# Side-chain choices at a mixed greasy and charged helical site on a HEPN domain

## The target site and the starting sequence

The target was a SAV_6107 family HEPN domain-containing protein from Propionibacteriaceae, and the sequence shown may be one domain of it. The binder was an 87-residue minibinder. No binding measurements inform this account; every structure and every effect described was computed.

Target sequence: MPPTSIPAWVPDIRHARNLVIDALLCEDRVDRYLRAHQAVALAADAAVLARTGRRLPEDLADPWGLVARSVPGLAEWATYFSATQRRRQAVRAGRLAISEREADDMVRDADQFCDLALASASSFSAPRWEEIDQASIRIATGHGRTRSAGGAG

Starting binder sequence: MRFRFSSAYIFRIAHKRLAELVAETDLDPEARREMARIIAQFQRSFVARVVRHRRSRGESRSDFRRSLASLVHSVLSRIRDVRDRHR

Backbone model:
Amino acid sequence: MPPTSIPAWVPDIRHARNLVIDALLCEDRVDRYLRAHQAVALAADAAVLARTGRRLPEDLADPWGLVARSVPGLAEWATYFSATQRRRQAVRAGRLAISEREADDMVRDADQFCDLALASASSFSAPRWEEIDQASIRIATGHGRTRSAGGAG
Amino acid sequence: MRFRFSSAYIFRIAHKRLAELVAETDLDPEARREMARIIAQFQRSFVARVVRHRRSRGESRSDFRRSLASLVHSVLSRIRDVRDRHR
């Protein structure tokens, strides 16, 4: 039995969360915007991997259709990111200027998307993640005992 | 306050990541207590830095953001070091 068998999507989600922080702290608005999109792409790939066992192909012109089909819970976000794909490409190429507000909004969007991608991956792949979520809820509403749940105190 | 990041938002995102790191690690109680102390130090340092900025006359936004970035990177590094020692 392998002692360190961590599902392959887990390091990718962790990396995506780190990228959100890196984006949040970027001084340059273009770097901030693009770093936030990088986090989104990595989180989407991780969620697809968790659900299907396969990563997104690297050469898809619009991967968001596949994301939506593979992970239905991300479909609304996938529509949103598909619609902004050309804008992101223009910003990367230096053909389009963006505001500080748009860059900050993208960081907020990336943070929310990473939360949902993690939840989607966790609920499918891991009883451990489900158990942690429930324990966290019980701790937040109690002190870690099952007093209110009717268990022995 | 506008859509732009407040120091409060930066703090909330950093704190969320710290909480995730604690939850991701299979910790004994001593490691959890050490991490809690490190996070508490981060909270105090962050607040102190925000207060210093508000009292400054003309500190640039980039200097302020850079200093907050340094605090966040430092606390994340320290938490990871505790995790690595207790594996």

The site posed a problem of mixed chemistry. Its greasy part was small: Ile21, Leu24 and Leu25 on one target helix, with Cys26 and Glu27 in the loop that follows. Around this strip stood charges of both signs. Arg14, Arg17, Arg29, Arg32 and Arg108 supplied positive charge, while Glu100, Asp104, Asp111 and Asp115 supplied negative charge. A binder therefore had to cover a narrow hydrophobic strip and also place each charged side chain beside a partner of opposite sign.

In the starting model, binder helix 1 set Tyr9, Ile10 and Ile13 against target Leu24. Further along the same helix, Lys16 formed salt bridges with target Asp111 and Asp115, Glu20 paired with target Arg17, and Glu24 paired with target Arg14. Binder helix 3 laid Ala69, Val72 and His73 against target Leu25 and Leu76 against target Ile21. Phe5, in the loop before helix 1, packed on target Leu24, Asp104 and Arg108.

## The hydrophobic strip: Ile10, Val72 and position 65

The first round combined Ile10Met on helix 1 with Val72Gly on helix 3. In the parent sequence, Ile10 rested on target Leu24 and Val72 on target Leu25, so both mutations fell on the greasy strip. The pair was predicted to be strongly deleterious, and the parent sequence was kept. The model no longer placed the binder with confidence, so no new contacts could be read. A likely reason is lost hydrophobic cover, since glycine has no side chain to offer Leu25, but the separate effect of Ile10Met remained unknown.

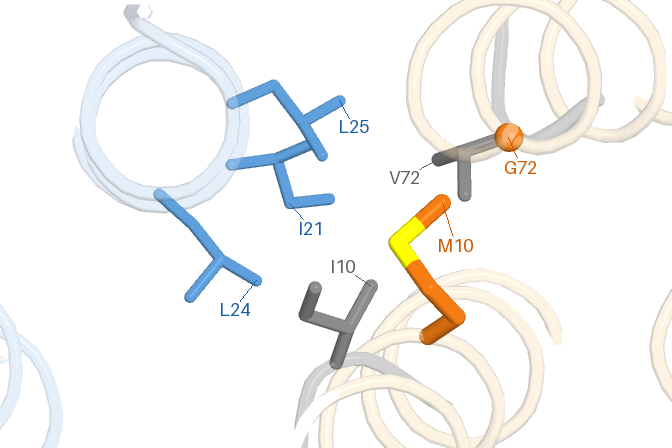
Close-up of Ile10Met and Val72Gly, with the old side chains in gray, the new ones in orange and target residues Ile21, Leu24 and Leu25 in blue. In every panel, a dashed line is a polar contact in that particular model; the text counts only contacts that most of the models share.

The next round joined Arg2Val, in the N-terminal loop, with Arg65Phe on helix 3. Arg2 had made no steady contact with the target. Arg65 sat close to target Arg32, a pairing of like charges. Together the mutations were predicted to be strongly beneficial, and both were carried into the new parent sequence. Phe65 now packed on target Leu25, Val2 only grazed target Glu100, and the binder settled in a somewhat different pose. Exchanging a repelled positive charge for an aromatic ring beside a leucine plausibly helped, although Arg2Val was not tested alone.

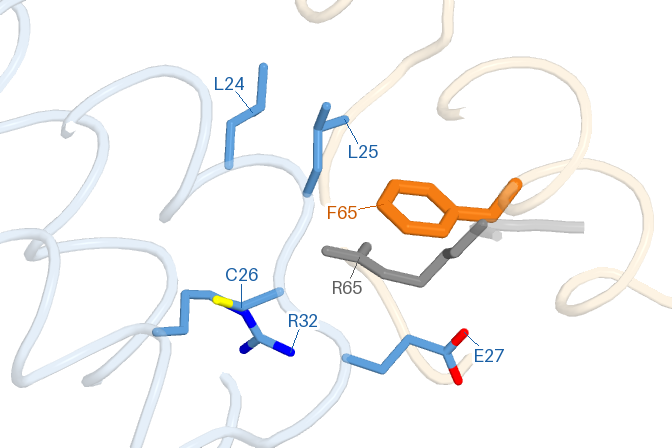
Close-up of Arg65Phe beside target residues Leu24, Leu25, Cys26, Glu27 and Arg32.

## Tyr9, Ile13 and the ring at position 65

Phe3Gln and Tyr9Phe were then introduced together. Phe3, in the N-terminal loop, had only brushed target Asp104, whereas Tyr9 packed on target Leu24. This round was predicted to be harmful, and neither mutation was retained. Yet the shifted model looked richer in contacts. Phe9 touched target Leu24, Val107, Arg108 and Asp111, and binder Arg12 gained a salt bridge with target Asp111. Gln3 still only brushed Asp104, and binder Arg66 lost its packing on target Glu27. The contacts do not explain the result.

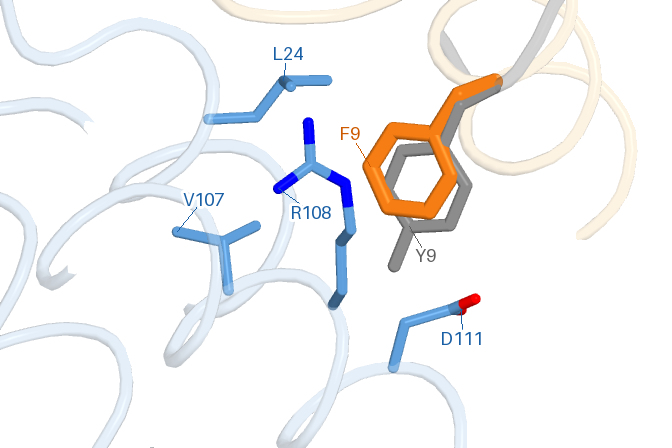
Close-up of Tyr9Phe near target residues Leu24, Val107, Arg108 and Asp111.

Another round paired Ile13Val on helix 1 with Phe65Arg on helix 3, the latter restoring the residue of the starting sequence. In the parent sequence, Ile13 packed on target Leu24 and Asp111, and Phe65 on target Leu25. The combination was predicted to be deleterious, so Ile13 and Phe65 stayed. Val13 kept Leu24 but lost Asp111. Arg65 gained a salt bridge with target Asp104 but again lay close to target Arg32, while Arg66 and His73 lost their packing on Glu27 and Leu25. Renewed like-charge repulsion at position 65 may have contributed, though the smaller side chain at position 13 could also have mattered.

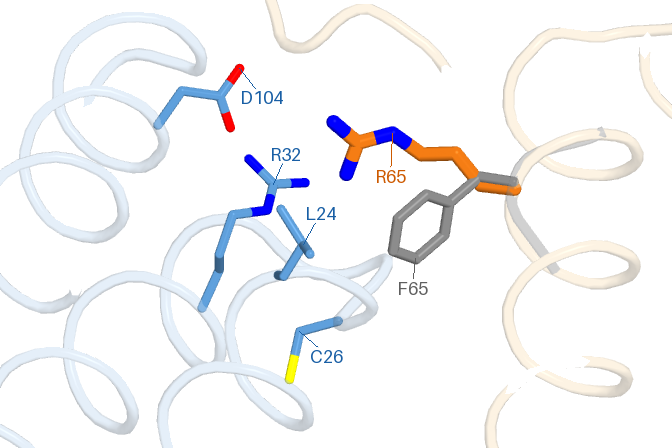
Close-up of Phe65Arg with target residues Leu24, Cys26, Arg32 and Asp104.

## Arg4 and the helix 3 contacts with Leu25

The following round tested Arg4Lys with Phe65Ile. Arg4, in the N-terminal loop, lightly touched target Asp104, and Phe65 still packed on target Leu25. The two mutations were predicted to be strongly harmful and were dropped. No trustworthy placement of the binder emerged, so there were no contacts to compare. Isoleucine is greasy but lacks the aromatic ring of phenylalanine, which may have weakened the cover over Leu25; the round could not separate this from the change at Arg4.

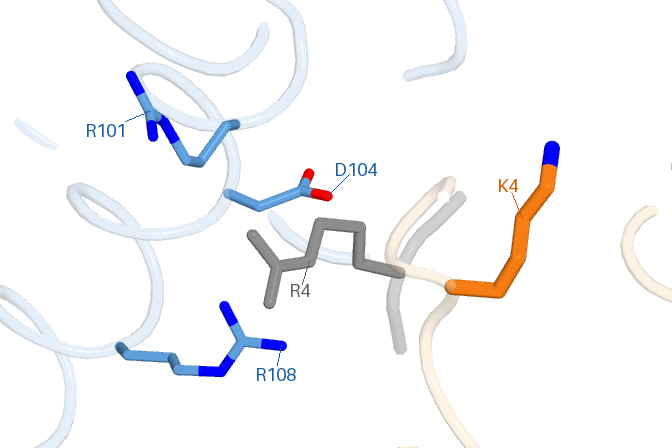
Close-up of Arg4Lys near target residues Arg101, Asp104 and Arg108.

Position 4 was changed again, this time as Arg4Asp together with His73Gln. Arg4 still made its light contact with target Asp104, and His73 packed on target Leu25. The outcome was predicted to be strongly deleterious, and the parent sequence stood unchanged. Once more the modelled complex was too uncertain to interpret. An aspartate at position 4 would bring negative charge towards the negative Asp104, a plausible source of trouble, but His73Gln was present as well.

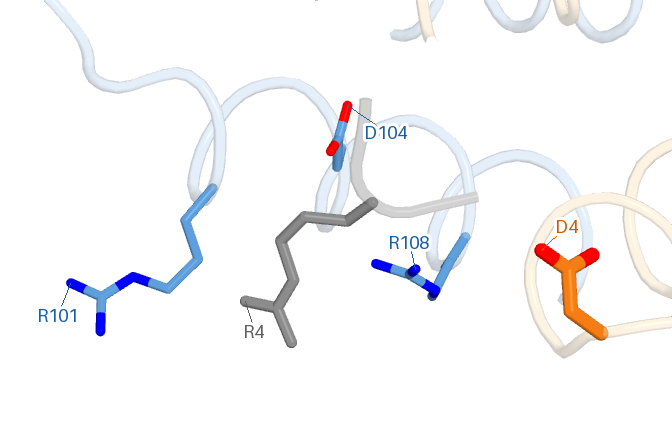
Close-up of Arg4Asp near target residues Arg101, Asp104 and Arg108.

His73Glu was then made alone. The histidine lay on helix 3 against target Leu25, as before. The mutation was predicted to be neutral, and His73 was kept. Glu73 still packed on Leu25, despite a shift in the pose. This suggests that the position tolerates a change of charge as long as the side chain can still lie against the leucine.

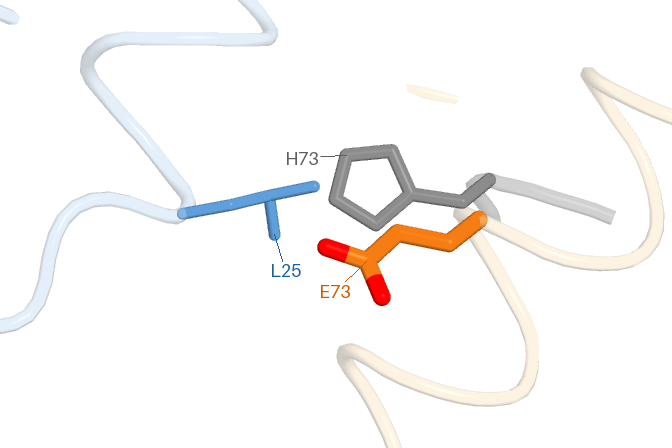
Close-up of His73Glu against target residue Leu25.

## The N-terminal loop beside Glu100 and Asp104

Phe3Thr was also tested by itself. Phe3 was a large greasy residue in the loop, brushing target Asp104 and little else. The mutation was predicted to be beneficial, and Thr3 entered the parent sequence. After a shift in pose, Thr3 lightly touched target Arg32, Glu100 and Asp104. A small polar side chain probably suits these charged neighbors better than an exposed aromatic ring does.

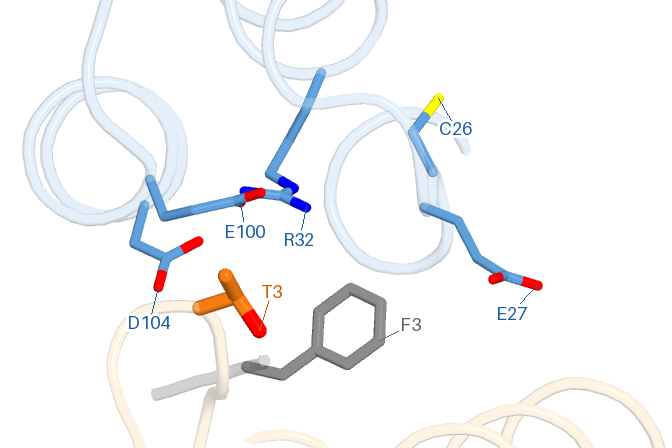
Close-up of Phe3Thr with target residues Cys26, Glu27, Arg32, Glu100 and Asp104.

Met1Ser and His73Arg came next, as a pair. Met1 had no steady target contact, while His73 packed on target Leu25. The pair was predicted to be helpful, and both mutations were carried forward. Ser1 now touched target Glu100 lightly, and Arg73 kept the packing on Leu25. Polar serine is a more natural neighbor for a glutamate than methionine is, which may account for part of the gain, but the round did not divide the credit.

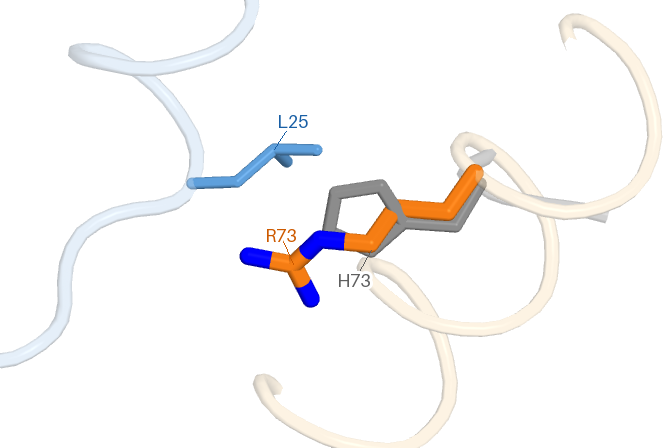
Close-up of His73Arg against target residue Leu25.

## The outer parts of helix 3: Ser62 and Leu76

On helix 3, Ser62Leu was combined with Leu76Lys. Ser62 made no steady contact with the target, and Leu76 lightly touched target Ile21. This round was predicted to be strongly deleterious, and both parent residues were retained. The complex was not modelled confidently, which left its contacts unknown. Placing a charged lysine beside a greasy isoleucine is a reasonable suspect, though the leucine at position 62 cannot be excluded.

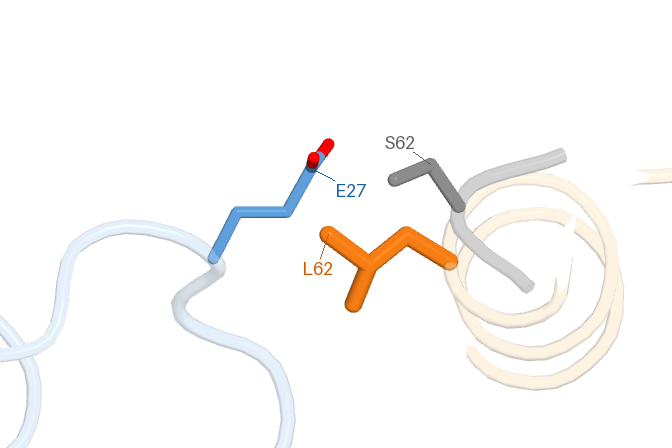
Close-up of Ser62Leu near target residue Glu27.

Leu76 changed again in a round that joined Thr3His with Leu76Ile. Thr3 lightly touched target Glu100 and Asp104, and Leu76 still only grazed Ile21. The pair was predicted to be harmful, and the parent sequence was left as it was. His3 touched Arg32 and Asp104 but no longer Glu100, while Ile76 packed more fully on Ile21. That improved greasy contact runs against the overall result, so the contacts leave the cause open.

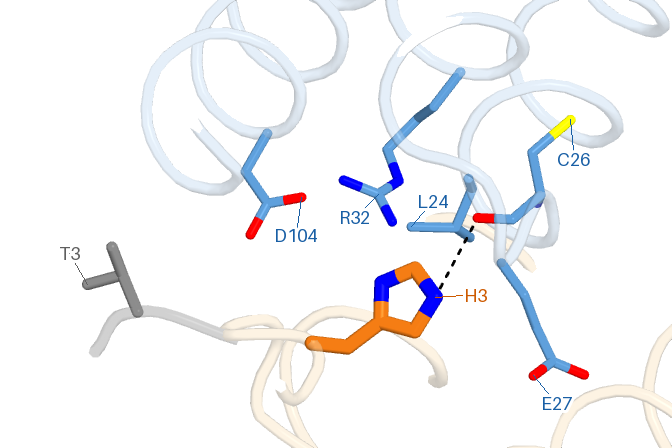
Close-up of Thr3His with target residues Leu24, Cys26, Glu27, Arg32 and Asp104.

## The exposed face of helix 1: Tyr9 and Lys16

Tyr9Gly was a single mutation on helix 1. Tyr9 packed on target Leu24 and Arg108, bridging the greasy strip and its charged border. Its replacement was predicted to be strongly harmful, and Tyr9 remained. The model lost its confident placement of the binder. Glycine removes the whole aromatic side chain, so the loss of cover over Leu24 and Arg108 is the likely reason.

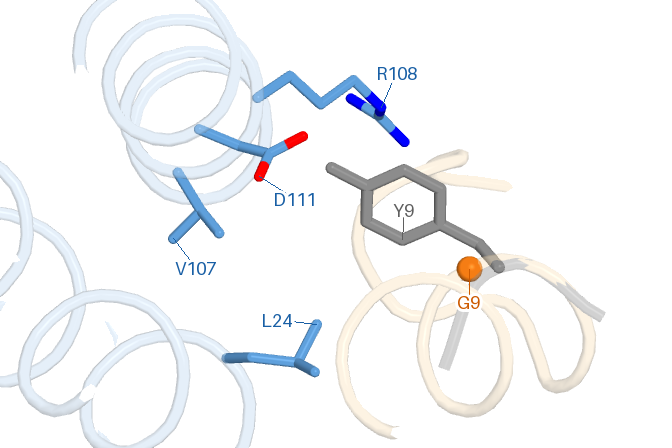
Close-up of Tyr9Gly near target residues Leu24, Val107, Arg108 and Asp111.

Lys16Leu, also made alone, lay further along the same helix. Lys16 formed salt bridges with target Asp111 and Asp115, although target Arg17 lay close by with a like charge. The mutation was predicted to be strongly deleterious, and the lysine was kept. Leu16 merely grazed target Arg17. Tyr9 gained a hydrogen bond to Asp111 and binder Arg12 a salt bridge with it, but Tyr9 lost its packing on Arg108. Leucine carries no charge to pair with the two aspartates, which these gains apparently did not offset.

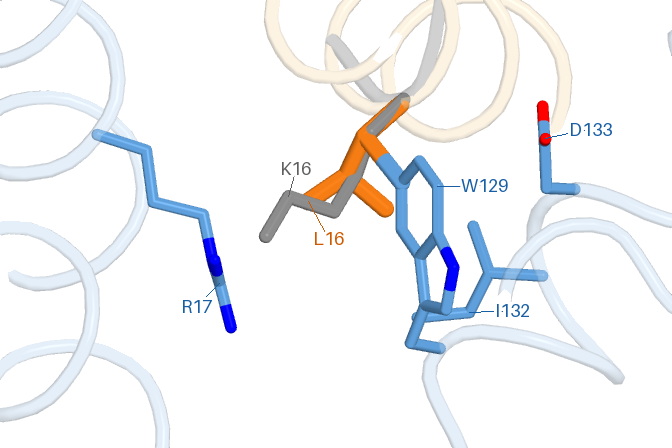
Close-up of Lys16Leu with target residues Arg17, Trp129, Ile132 and Asp133.

## Charge at the edges: Ser62, Lys16, Glu20 and Glu24

Thr25Ala, on helix 1, and Ser62Arg, on helix 3, were introduced together. Neither Thr25 nor Ser62 had a steady contact with the target. The pair was predicted to be beneficial and was taken into the parent sequence. Ala25 still touched nothing, while Arg62 came lightly against target Glu27. The attraction between these opposite charges is a likely contributor, but Thr25Ala was not isolated.

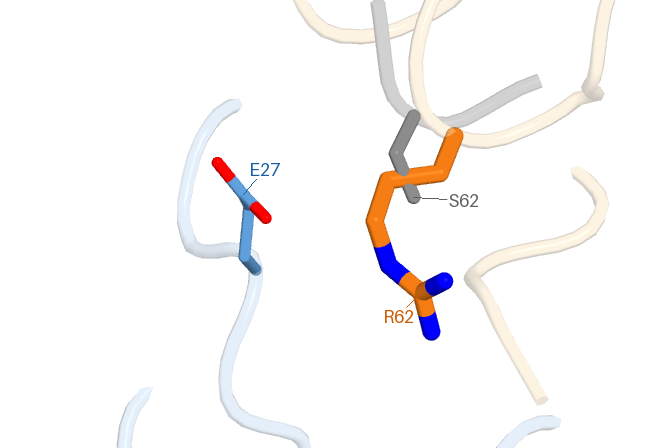
Close-up of Ser62Arg near target residue Glu27.

Two charge-preserving mutations on helix 1 followed, Lys16Arg and Glu24Asp. Lys16 held its salt bridges with target Asp111 and Asp115, and Glu24 paired with target Arg14. The round was predicted to be deleterious, and the parent sequence was maintained. Both new residues kept the old salt bridges, and the one recorded loss was Tyr9 packing on target Arg108. The contacts therefore account for little of the result; the altered size of the two side chains is one possibility.

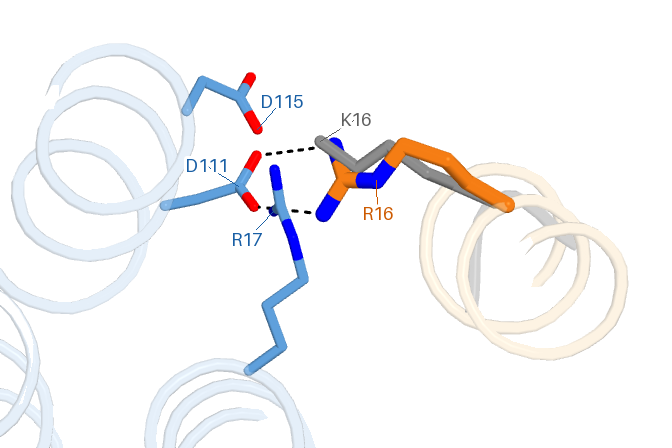
Close-up of Lys16Arg with target residues Arg17, Asp111 and Asp115.

Lys16Phe and Glu20Leu then replaced charged residues on helix 1 with greasy ones. Besides the lysine's two salt bridges, the parent sequence had one between Glu20 and target Arg17. The pair was predicted to be strongly harmful and was not adopted. Phe16 only grazed Asp115, and Leu20 still packed on Arg17 but without a salt bridge. Tyr9 gained a hydrogen bond to Asp111 and Ile13 packed on Ile21, yet Ser1 lost its packing on Glu100. The loss of charge pairing at both positions probably outweighed the gains.

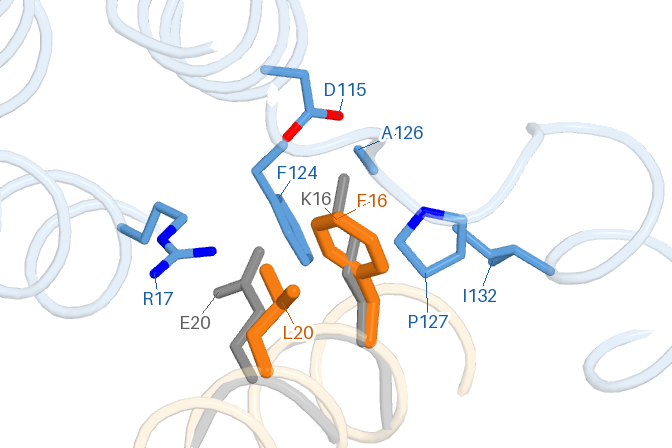
Close-up of Lys16Phe and Glu20Leu with target residues Arg17, Asp115, Phe124, Ala126, Pro127 and Ile132.

## Aromatic residues at positions 1 and 9

Ser1Tyr, in the N-terminal loop, was combined with Tyr9Trp on helix 1. Ser1 packed on target Glu100 and hydrogen-bonded to it, and Tyr9 packed on target Leu24 and Arg108. This round was predicted to be strongly deleterious, and neither mutation was carried forward. Tyr1 packed on Glu100 and Asp104 and formed a hydrogen bond to Asp104, while Trp9 added Asp111 to the contacts of its predecessor. In the shifted pose, however, Ile13 came away from Leu24 and Phe65 from Leu25. The bulk of the new rings may have cost the binder these greasy contacts.

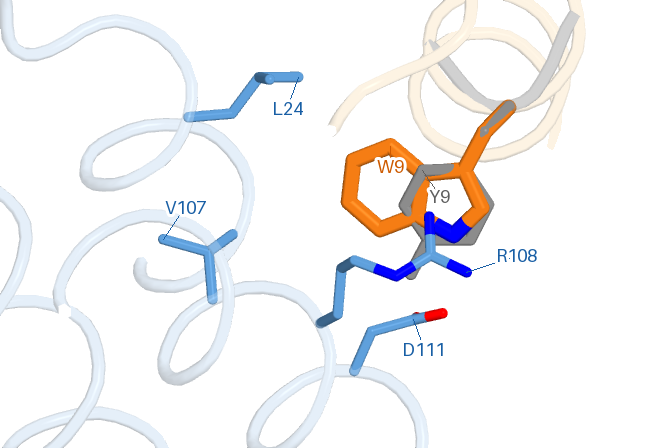
Close-up of Tyr9Trp with target residues Leu24, Val107, Arg108 and Asp111.

## The best predicted sequence

The best sequence overall was the parent that emerged from the Thr25Ala and Ser62Arg round. It differed from the start by Met1Ser, Arg2Val, Phe3Thr, Thr25Ala, Ser62Arg, Arg65Phe and His73Arg, and was predicted to be strongly improved over it. In its confidently modelled interface, Phe65 packed on target Leu25 and Glu27, the Arg73 side chain hydrogen-bonded to the backbone of Leu25, and Thr3 hydrogen-bonded to Asp104.

Best predicted sequence: SVTRFSSAYIFRIAHKRLAELVAEADLDPEARREMARIIAQFQRSFVARVVRHRRSRGESRRDFFRSLASLVRSVLSRIRDVRDRHR

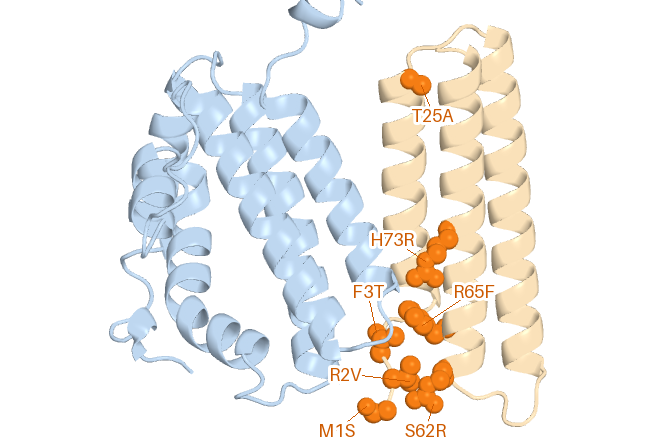
The whole final complex, with the target in pale blue, the binder in pale orange and the side chains that differ from the start as orange spheres.

## What this site asks of a binder

The predictions favor a greasy center held by two helices. On helix 1, Tyr9 should stay: glycine alone was strongly harmful, and phenylalanine and tryptophan both appeared in losing pairs. Ile10 and Ile13 cover Leu24, and Val72 covers Leu25, though each was changed only alongside another residue. At position 65, phenylalanine is favored over arginine, which meets Arg32, and over isoleucine, with the caution that every test there was paired.

Charge must be matched by sign. Lys16 is the clearest case: leucine alone was strongly harmful, and neither phenylalanine nor arginine did better in combination. Glu20 and Glu24 answer Arg17 and Arg14 and are best kept, although their individual weight is unproven. Arg4, near Asp104, is also worth keeping, since both rounds that changed it fared badly.

The N-terminal loop appears to prefer small polar residues. Threonine at position 3 helped on its own, and serine at position 1 belonged to a helpful pair; larger residues at either position came only in losing pairs. Position 73 is more forgiving, accepting glutamate without harm and arginine within a helpful pair. Arginine at position 62 is a reasonable choice near Glu27, and Leu76 is best left alone.

What to avoid is greasy side chains in place of the paired charges on helix 1, positive charge beside Arg32, and the loss of the aromatic ring at position 9. Extra contacts are not a sufficient guide either, because several rounds gained them and were still predicted to be worse.